# Substitutions in a minibinder against a DUF4352 domain-containing protein

The target sequence, from Mycobacteriales: MTAGSVPDDGDAPAPAGSEVRDGKFAFVVTAVEPPAKSVGGDYLSKTAQGEFILVHIDVTNTSDRPQSYFGDNQKLIDAQGREFTNDTEAEIYLNDDVYTDINPGNKFSVTLAFDVPVGTQAAALEFHDSMFSGGVCVAVH

The starting 63-residue binder: DEEREERKEEFKEIAQKLLELIREGKEGGRTEIEELIEEFREYVVDEEEEKAYKKILILVELQ

Backbone model:
């Protein structure tokens, strides 16, 4: 086990690249992009107050029924231990098919956006299946 | 090509107006948003416009 990265739920982050599970969903961080000041396309865009940290993830439905992924429960934790919530408007501009059902065993790729102070150092993500779940953490590096 | 670019600009202007109303989140803005959404729908012609339209509808629901 690496220091500060252990395979458990919620307290210490799992190692970078791990598949982590919380309730109905499993999550894998597949990439972290360089920060961006703005996101979006020709018609719809959003400019961050600071900068957007952009994180690519895969979400798998691990249950036996169709499930809706609604991604406003995810948190970024920085090197200082600060918590940031994802920016759902930015994510709507970054992703075409959010808020669709995912059949059992299938996965959905999504880019998360976190509006953070310029220079923020991402350390971990905390994923939640719902607002009532305990969540699970994975290191980003 | 010129006509297509003019339509894109008009579509963008309506989308920006809708975003301004949605971001204000004021009590009286809901009726104005609904009226402008009906106008916006008339401008939806291609796939990119339809994606933008659907994204606006999602934003209204999240409001």
């Amino acid at each position: 086990m690496t220091a500060g990265s252990v395979p458990d739920d919620g307290d210490a982050p799992a190692p970078a690249g791990s598949e982590v599970r919380d309730g109905k969903f499993a999550f894998v961080v597949t990439a972290v992009e360089p920060p961006a000041k703005s996101v979006g396309g020709d018609y719809l865009s959003k400019t961050a107050q600071g900068e957007f940290i952009l994180v690519h993830i895969d979400v798998t439905n691990t249950s036996d029924r169709p499930q809706s992924y609604f991604g406003d429960n995810q948190k970024l934790i920085d090197a200082q231990g600060r918590e940031f919530t994802n920016d759902t408007e930015a994510e709507i501009y970054l992703n075409d098919d959010v808020y669709t059902d995912i059949n059992p065993g299938n996965k959905f790729s999504v880019t998360l956006a976190f509006d953070v102070p310029v220079g923020t150092q991402a350390a971990a993500l905390e994923f939640h299946d719902s607002m009532f779940s305990g969540g699970v953490c994975v290191a980003v590096h | 090509d010129e006509e297509r670019e003019e339509r894109k600009e008009e579509f963008k202007e309506i989308a920006q107006k809708l975003l301004e109303l949605i971001r204000e989140g004021k009590e009286g803005g809901r009726t104005e948003i609904e009226e402008l959404i009906e106008e916006f729908r008339e401008y939806v012609v291609d796939e990119e416009e339809e994606k933008a339209y659907k994204k606006i509808l999602i934003l209204v629901e999240l409001q």

The target site combines loop residues Asp42, Tyr43, Leu44, Phe70, Asn95, Asp96 and Tyr99 with helical residues Glu89, Ile92 and Tyr93. The binder meets it with its first and third helices. All structures and binding effects here are computed, not measured. Each variant is compared with the parent sequence, meaning the best design so far.

## 1. Leu19 and Lys51

Aspartate in place of Leu19, with alanine in place of Lys51, is predicted to impair binding severely. In the parent, Leu19 rests against target Leu44 and Lys51 forms a salt bridge with target Asp96. The variant cannot be placed reliably, but a charge beside a hydrophobic residue and a missing ion pair are both plausible costs.

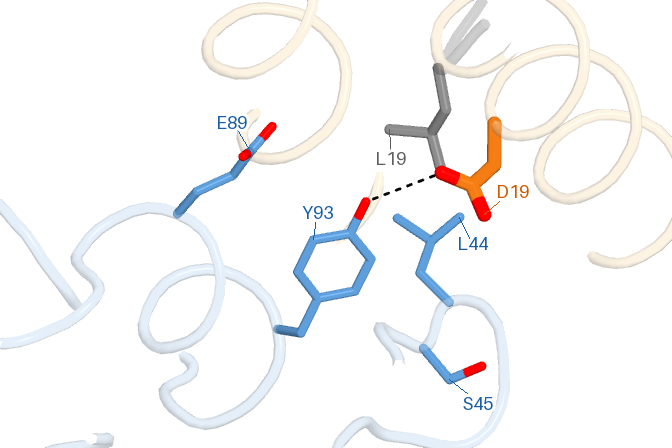
Aspartate (orange) in place of Leu19 (gray), with target Leu44, Ser45, Glu89 and Tyr93 in blue. Dashes in these pictures mark polar contacts in a single prediction; the description keeps to bonds found in a majority of the models.

## 2. Phe11 and Ile58

Tyrosine in place of Phe11 and methionine in place of Ile58 are together predicted to impair binding. The original residues touch the target at Tyr43 and at Ile92 and Tyr99, respectively. The new binding geometry is too uncertain to explain the loss.

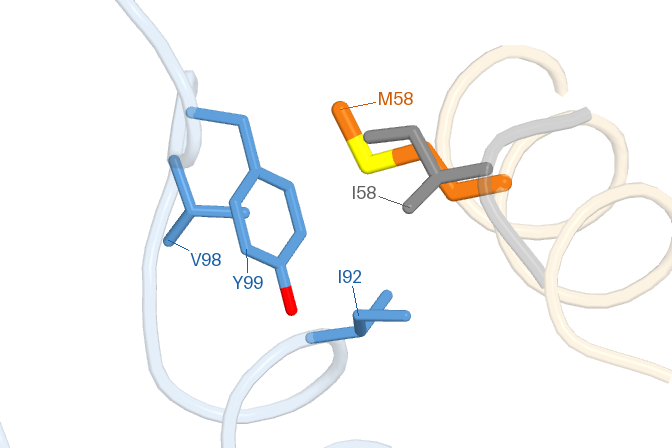
Methionine in place of Ile58, near target Ile92, Val98 and Tyr99.

## 3. Glu49 and Ile58

With glutamine in place of Glu49 and leucine in place of Ile58, binding is predicted to improve. Both positions keep their target partners, Tyr43 for the first and Ile92 and Tyr99 for the second, while binder Leu62 switches from target Phe70 to Tyr99. Shedding a negative charge may suit this acidic site, or leucine may fit better. Both substitutions carry forward.

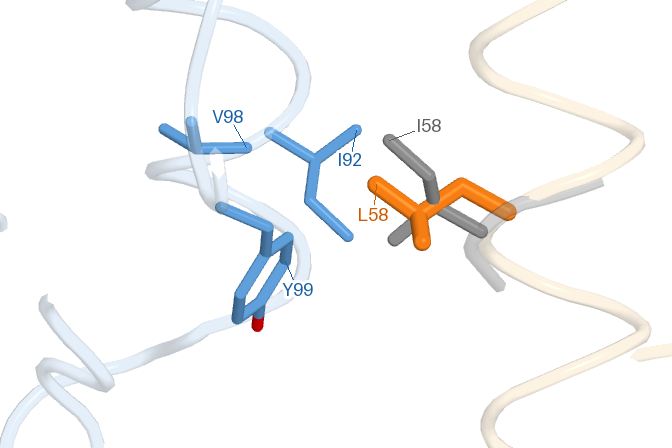
Leucine in place of Ile58, near target Ile92, Val98 and Tyr99.

## 4. Lys8 and Lys55

Arginine in place of Lys8, plus glycine in place of Lys55, is predicted to impair binding. Either residue at position 8 only grazes target Tyr43. Lys55, however, lies against target Leu44 and Ile92, hydrogen-bonds to the backbone of Ile92 and Tyr93, and pairs with Asp96. Glycine loses nearly all of this and tends to destabilize helices, making it the likelier cause.

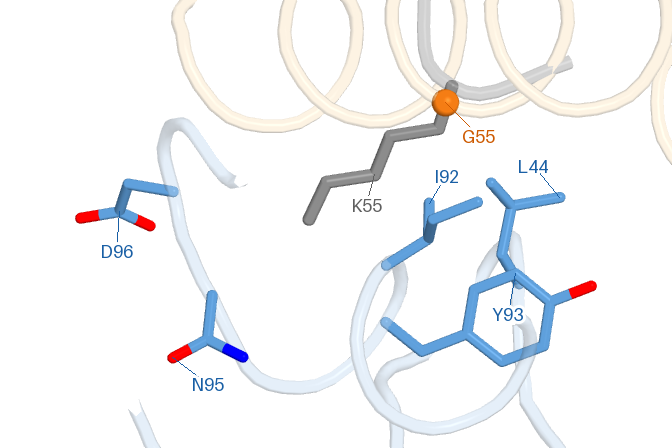
Glycine in place of Lys55, near target Leu44, Ile92, Tyr93 and Asp96.

## 5. Ala15 and Phe40

Methionine in place of Ala15 and alanine in place of Phe40 are predicted to improve binding. The longer methionine settles against target Leu44, which alanine only brushed, although binder Lys55 and Ile56 lose their packing there. Position 40, in the second helix, has no lasting target contact either way. The contributions cannot be separated, and both join the parent sequence.

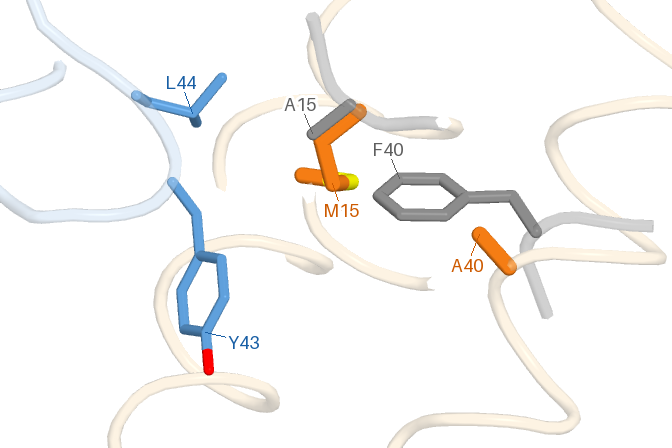
Methionine in place of Ala15 and alanine in place of Phe40, with target Tyr43 and Leu44.

## 6. Lys26 and Leu59

The variant with aspartate in place of Lys26 and phenylalanine in place of Leu59 is predicted to impair binding. Loop position 26 stays off the interface. Phenylalanine retains leucine's contacts with target Glu89 and Ile92 but loses Tyr93, while binder Gln16 gains a hydrogen bond to the target's Tyr43 backbone. Either the altered fit or the added negative charge could be responsible.

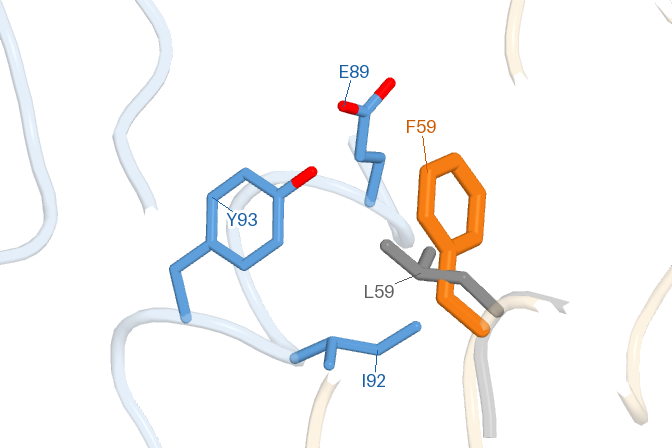
Phenylalanine in place of Leu59, near target Glu89, Ile92 and Tyr93.

## 7. Glu10 and Glu61

Methionine in place of both Glu10 and Glu61 leaves predicted binding essentially unchanged. Neither helical position engages the target steadily, before or after, and the parent sequence stands.

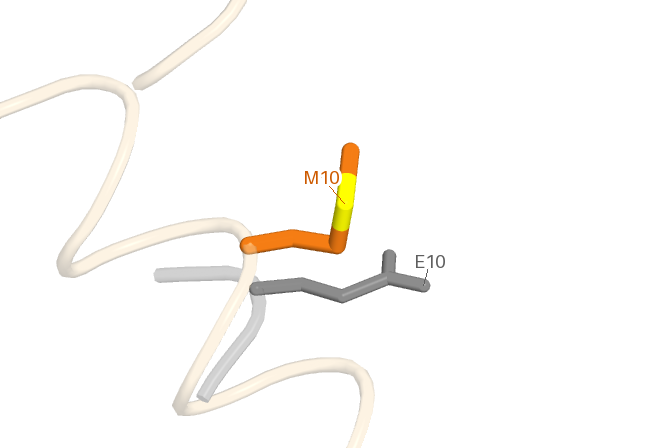
Methionine in place of Glu10, with no target residue close enough to draw.

## 8. Phe11 and Glu48

Aspartate in place of both Phe11 and Glu48 is predicted to impair binding. Position 11 loses its packing against target Tyr43, a likely cost that new contacts from binder Met15, Lys55 and Ile56 apparently do not offset. The shorter Asp48 still touches Tyr43 and avoids glutamate's close approach to the like-charged target Asp42.

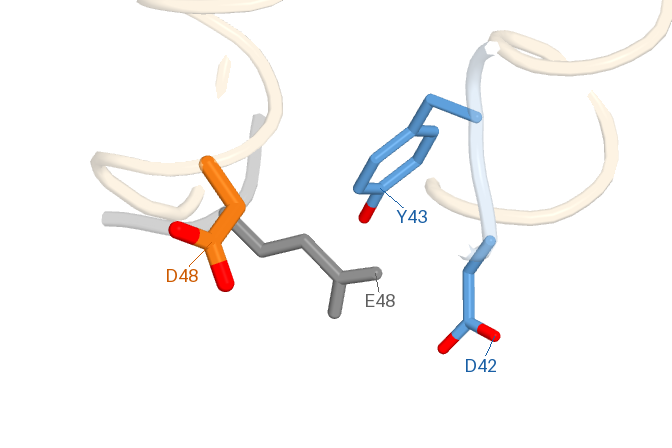
Aspartate in place of Glu48, near target Asp42 and Tyr43.

## 9. Gln49 and Leu62

Arginine in place of Gln49, with tyrosine in place of Leu62, is predicted to impair binding. Arginine keeps the contact with target Tyr43, but tyrosine only skims target Thr88 and Tyr99, whereas leucine sat against Tyr99. Binder Leu19 and Ala52 also lose their packing on target Leu44, suggesting that the bulkier pair shifts the fit.

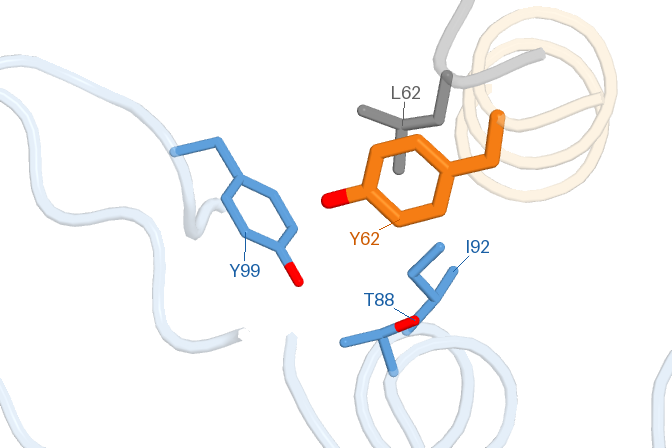
Tyrosine in place of Leu62, near target Thr88, Ile92 and Tyr99.

## 10. Leu58 and Leu62

Glutamate in place of Leu58 and methionine in place of Leu62 are predicted to impair binding. Both leucines lose target Tyr99 on substitution: methionine contacts Ile92 instead, and glutamate only grazes Ile92 and Asp96. Binder Lys51 and Lys55 also lose their salt bridges to target Asp96. An acid here probably disturbs both hydrophobic packing and charge pairing.

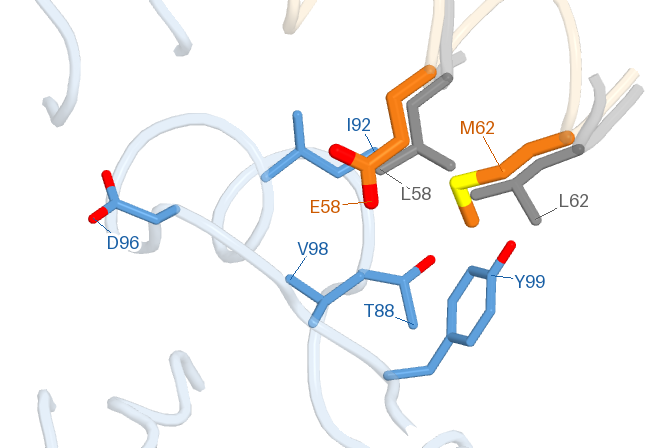
Glutamate in place of Leu58 and methionine in place of Leu62, near target Ile92, Asp96 and Tyr99.

## 11. Leu19 and Leu59

Alanine in place of Leu19, with phenylalanine in place of Leu59, is predicted to improve binding. Alanine makes only light contact with target Leu44, and binder Ile56 regains its packing there. Phenylalanine again lies against target Glu89 and Ile92 without Tyr93. Since it also appeared in the weaker variant 6, its accompanying substitution matters; perhaps alanine makes room for the ring. Both are kept.

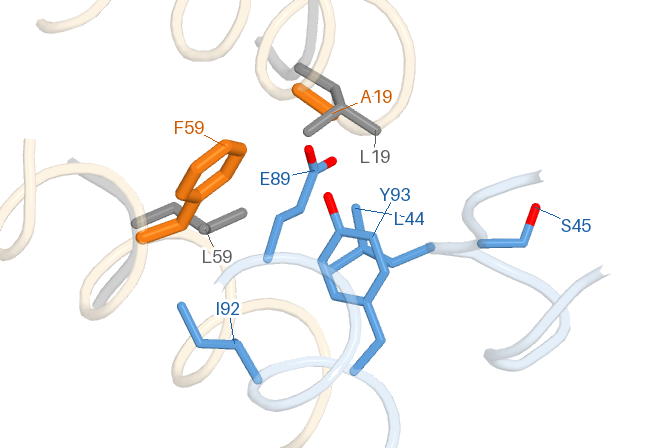
Phenylalanine in place of Leu59 and alanine in place of Leu19, near target Leu44, Glu89, Ile92 and Tyr93.

## 12. Glu27 and Glu39

Proline in place of Glu27 and leucine in place of Glu39 make no appreciable difference to predicted binding. These loop and second-helix positions remain away from the interface, and neither substitution is kept.

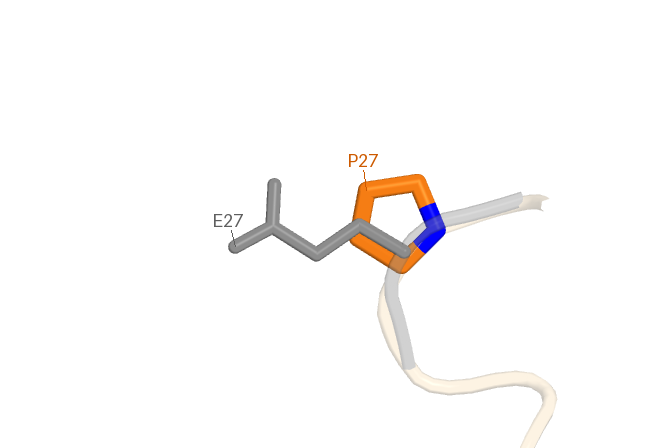
Proline in place of Glu27, with no target residue close enough to draw.

## 13. Gln16 and Phe59

With glutamate in place of Gln16 and isoleucine in place of Phe59, binding is predicted to be impaired. Position 16 stays marginal to target Tyr43. Isoleucine keeps target Ile92 but trades Glu89 for Tyr93, which binder Lys55 no longer lies against. Losing the broad ring may hurt, as may adding an acid near an acidic site.

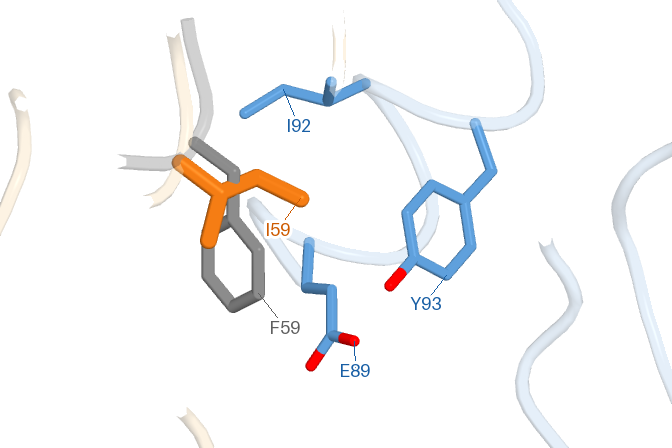
Isoleucine in place of Phe59, near target Glu89, Ile92 and Tyr93.

## 14. Glu39 and Val44

Leucine in place of Glu39, now with isoleucine in place of binder Val44, leaves predicted binding about level. Neither position holds a target contact in either form, so the parent sequence stays.

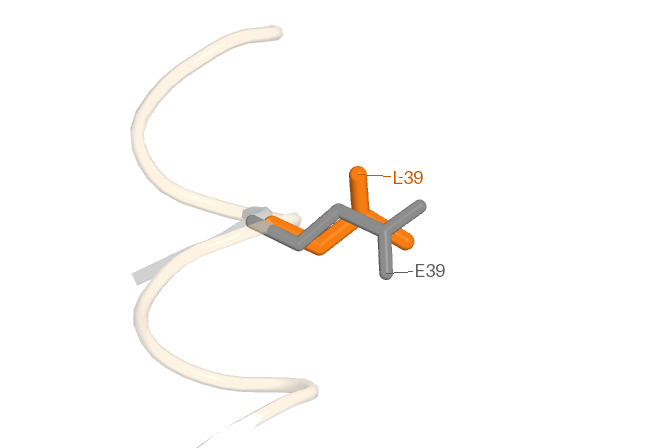
Leucine in place of Glu39, with no target residue close enough to draw.

## 15. Arg23 and Gln49

Glutamate in place of Arg23, plus isoleucine in place of Gln49, is predicted to impair binding sharply. Isoleucine preserves the contact with target Tyr43. Arginine's salt bridge to target Glu89 disappears, and Glu23 finds no steady partner. Reversing that charge is the likelier explanation, though it is not tested alone.

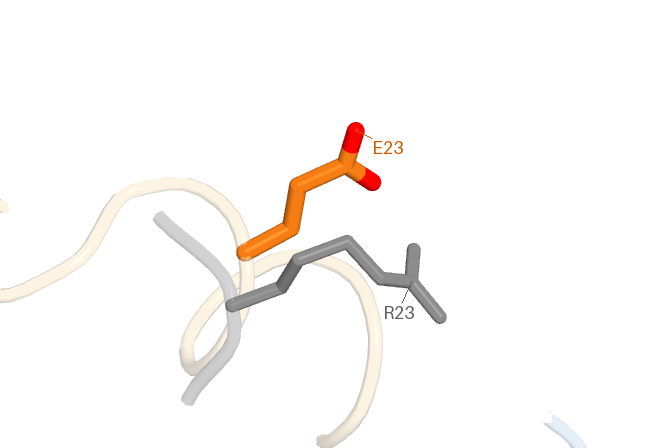
Glutamate in place of Arg23, with the old binder laid onto the new pose and no target residue close enough to draw.

## 16. Glu13 and Met15

Alanine in place of both Glu13 and Met15 has little effect on predicted binding. Position 13 is off the interface, and position 15 goes from resting on target Leu44 to brushing Tyr43 and Leu44. Methionine thus looks dispensable in this background, a caution against crediting it for variant 5. The parent is retained.

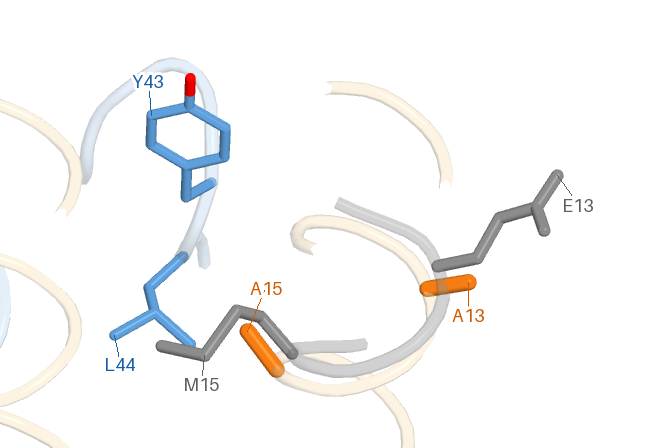
Alanine in place of Met15 and Glu13, with target Tyr43 and Leu44.

## 17. Lys55 and Leu58

Leucine in place of Lys55, with methionine in place of Leu58, is predicted to impair binding. Leu55 still touches target Ile92 but cannot supply lysine's salt bridge to Asp96 or hydrogen bond to the Tyr93 backbone. Met58 keeps target Tyr99 and loses Ile92. Together with variant 4, this suggests that lysine's charged tip matters.

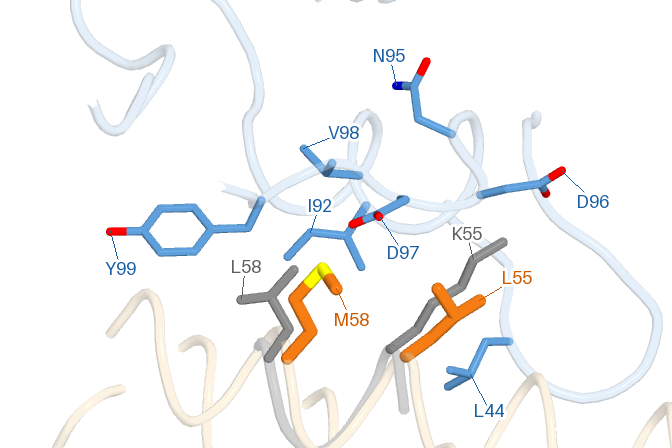
Leucine in place of Lys55 and methionine in place of Leu58, near target Ile92, Asp96 and Tyr99.

## 18. Phe11 and Leu62

Methionine in place of Phe11 and isoleucine in place of Leu62 leave predicted binding much the same. Methionine preserves packing against target Tyr43, while isoleucine keeps target Ile92 and gives up Tyr99. New contacts, from binder Lys12 to target Asp42 and binder Met15 to target Tyr43, may compensate. Neither substitution is adopted.

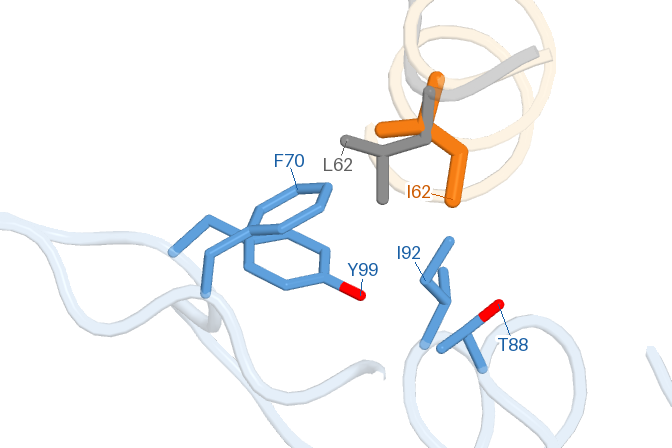
Isoleucine in place of Leu62, near target Phe70, Thr88, Ile92 and Tyr99.

## What this target wants

The best design is variant 11: DEEREERKEEFKEIMQKLAELIREGKEGGRTEIEELIEEAREYVVDEEQEKAYKKILLFVELQ

It carries Met15, Ala19, Ala40, Gln49, Leu58 and Phe59. Its interface is modelled confidently, and it is predicted to bind far better than the starting design.

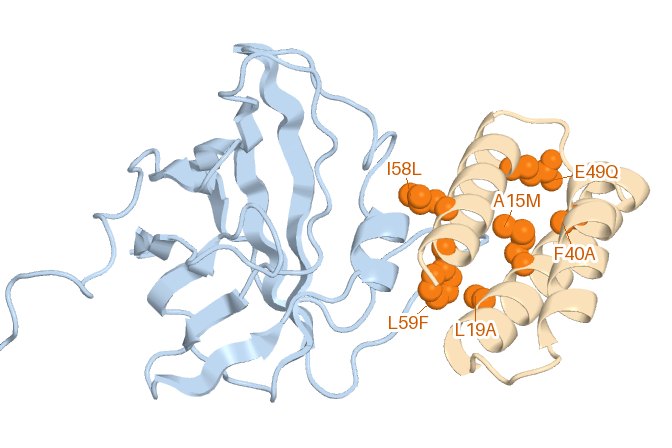
The final complex, with the target pale blue, the binder pale orange and side chains that differ from the start as orange spheres.

The predictions favor positive charges facing the target's acids: Arg23 opposite Glu89, and Lys51 and Lys55 opposite Asp96, with Lys55 also reaching the Tyr93 backbone.

They also favor hydrophobic cover on two patches. Target Tyr43 and Leu44 take phenylalanine or methionine at binder position 11, supported by Lys12, Met15, Gln49, Ala52 and Ile56. Target Ile92 takes binder Leu58, Phe59 and leucine or isoleucine at 62, with the leucines extending to target Tyr99. Phe59 is favored in company with Ala19.

The things to avoid, judging from paired substitutions, are acids at binder positions 11, 19, 23 and 58, tyrosine at 11 or 62, methionine at 58, and removal of the interface lysines. The substitutions tried at 10, 27, 39, 44 and 61, away from the target, offer no predicted benefit.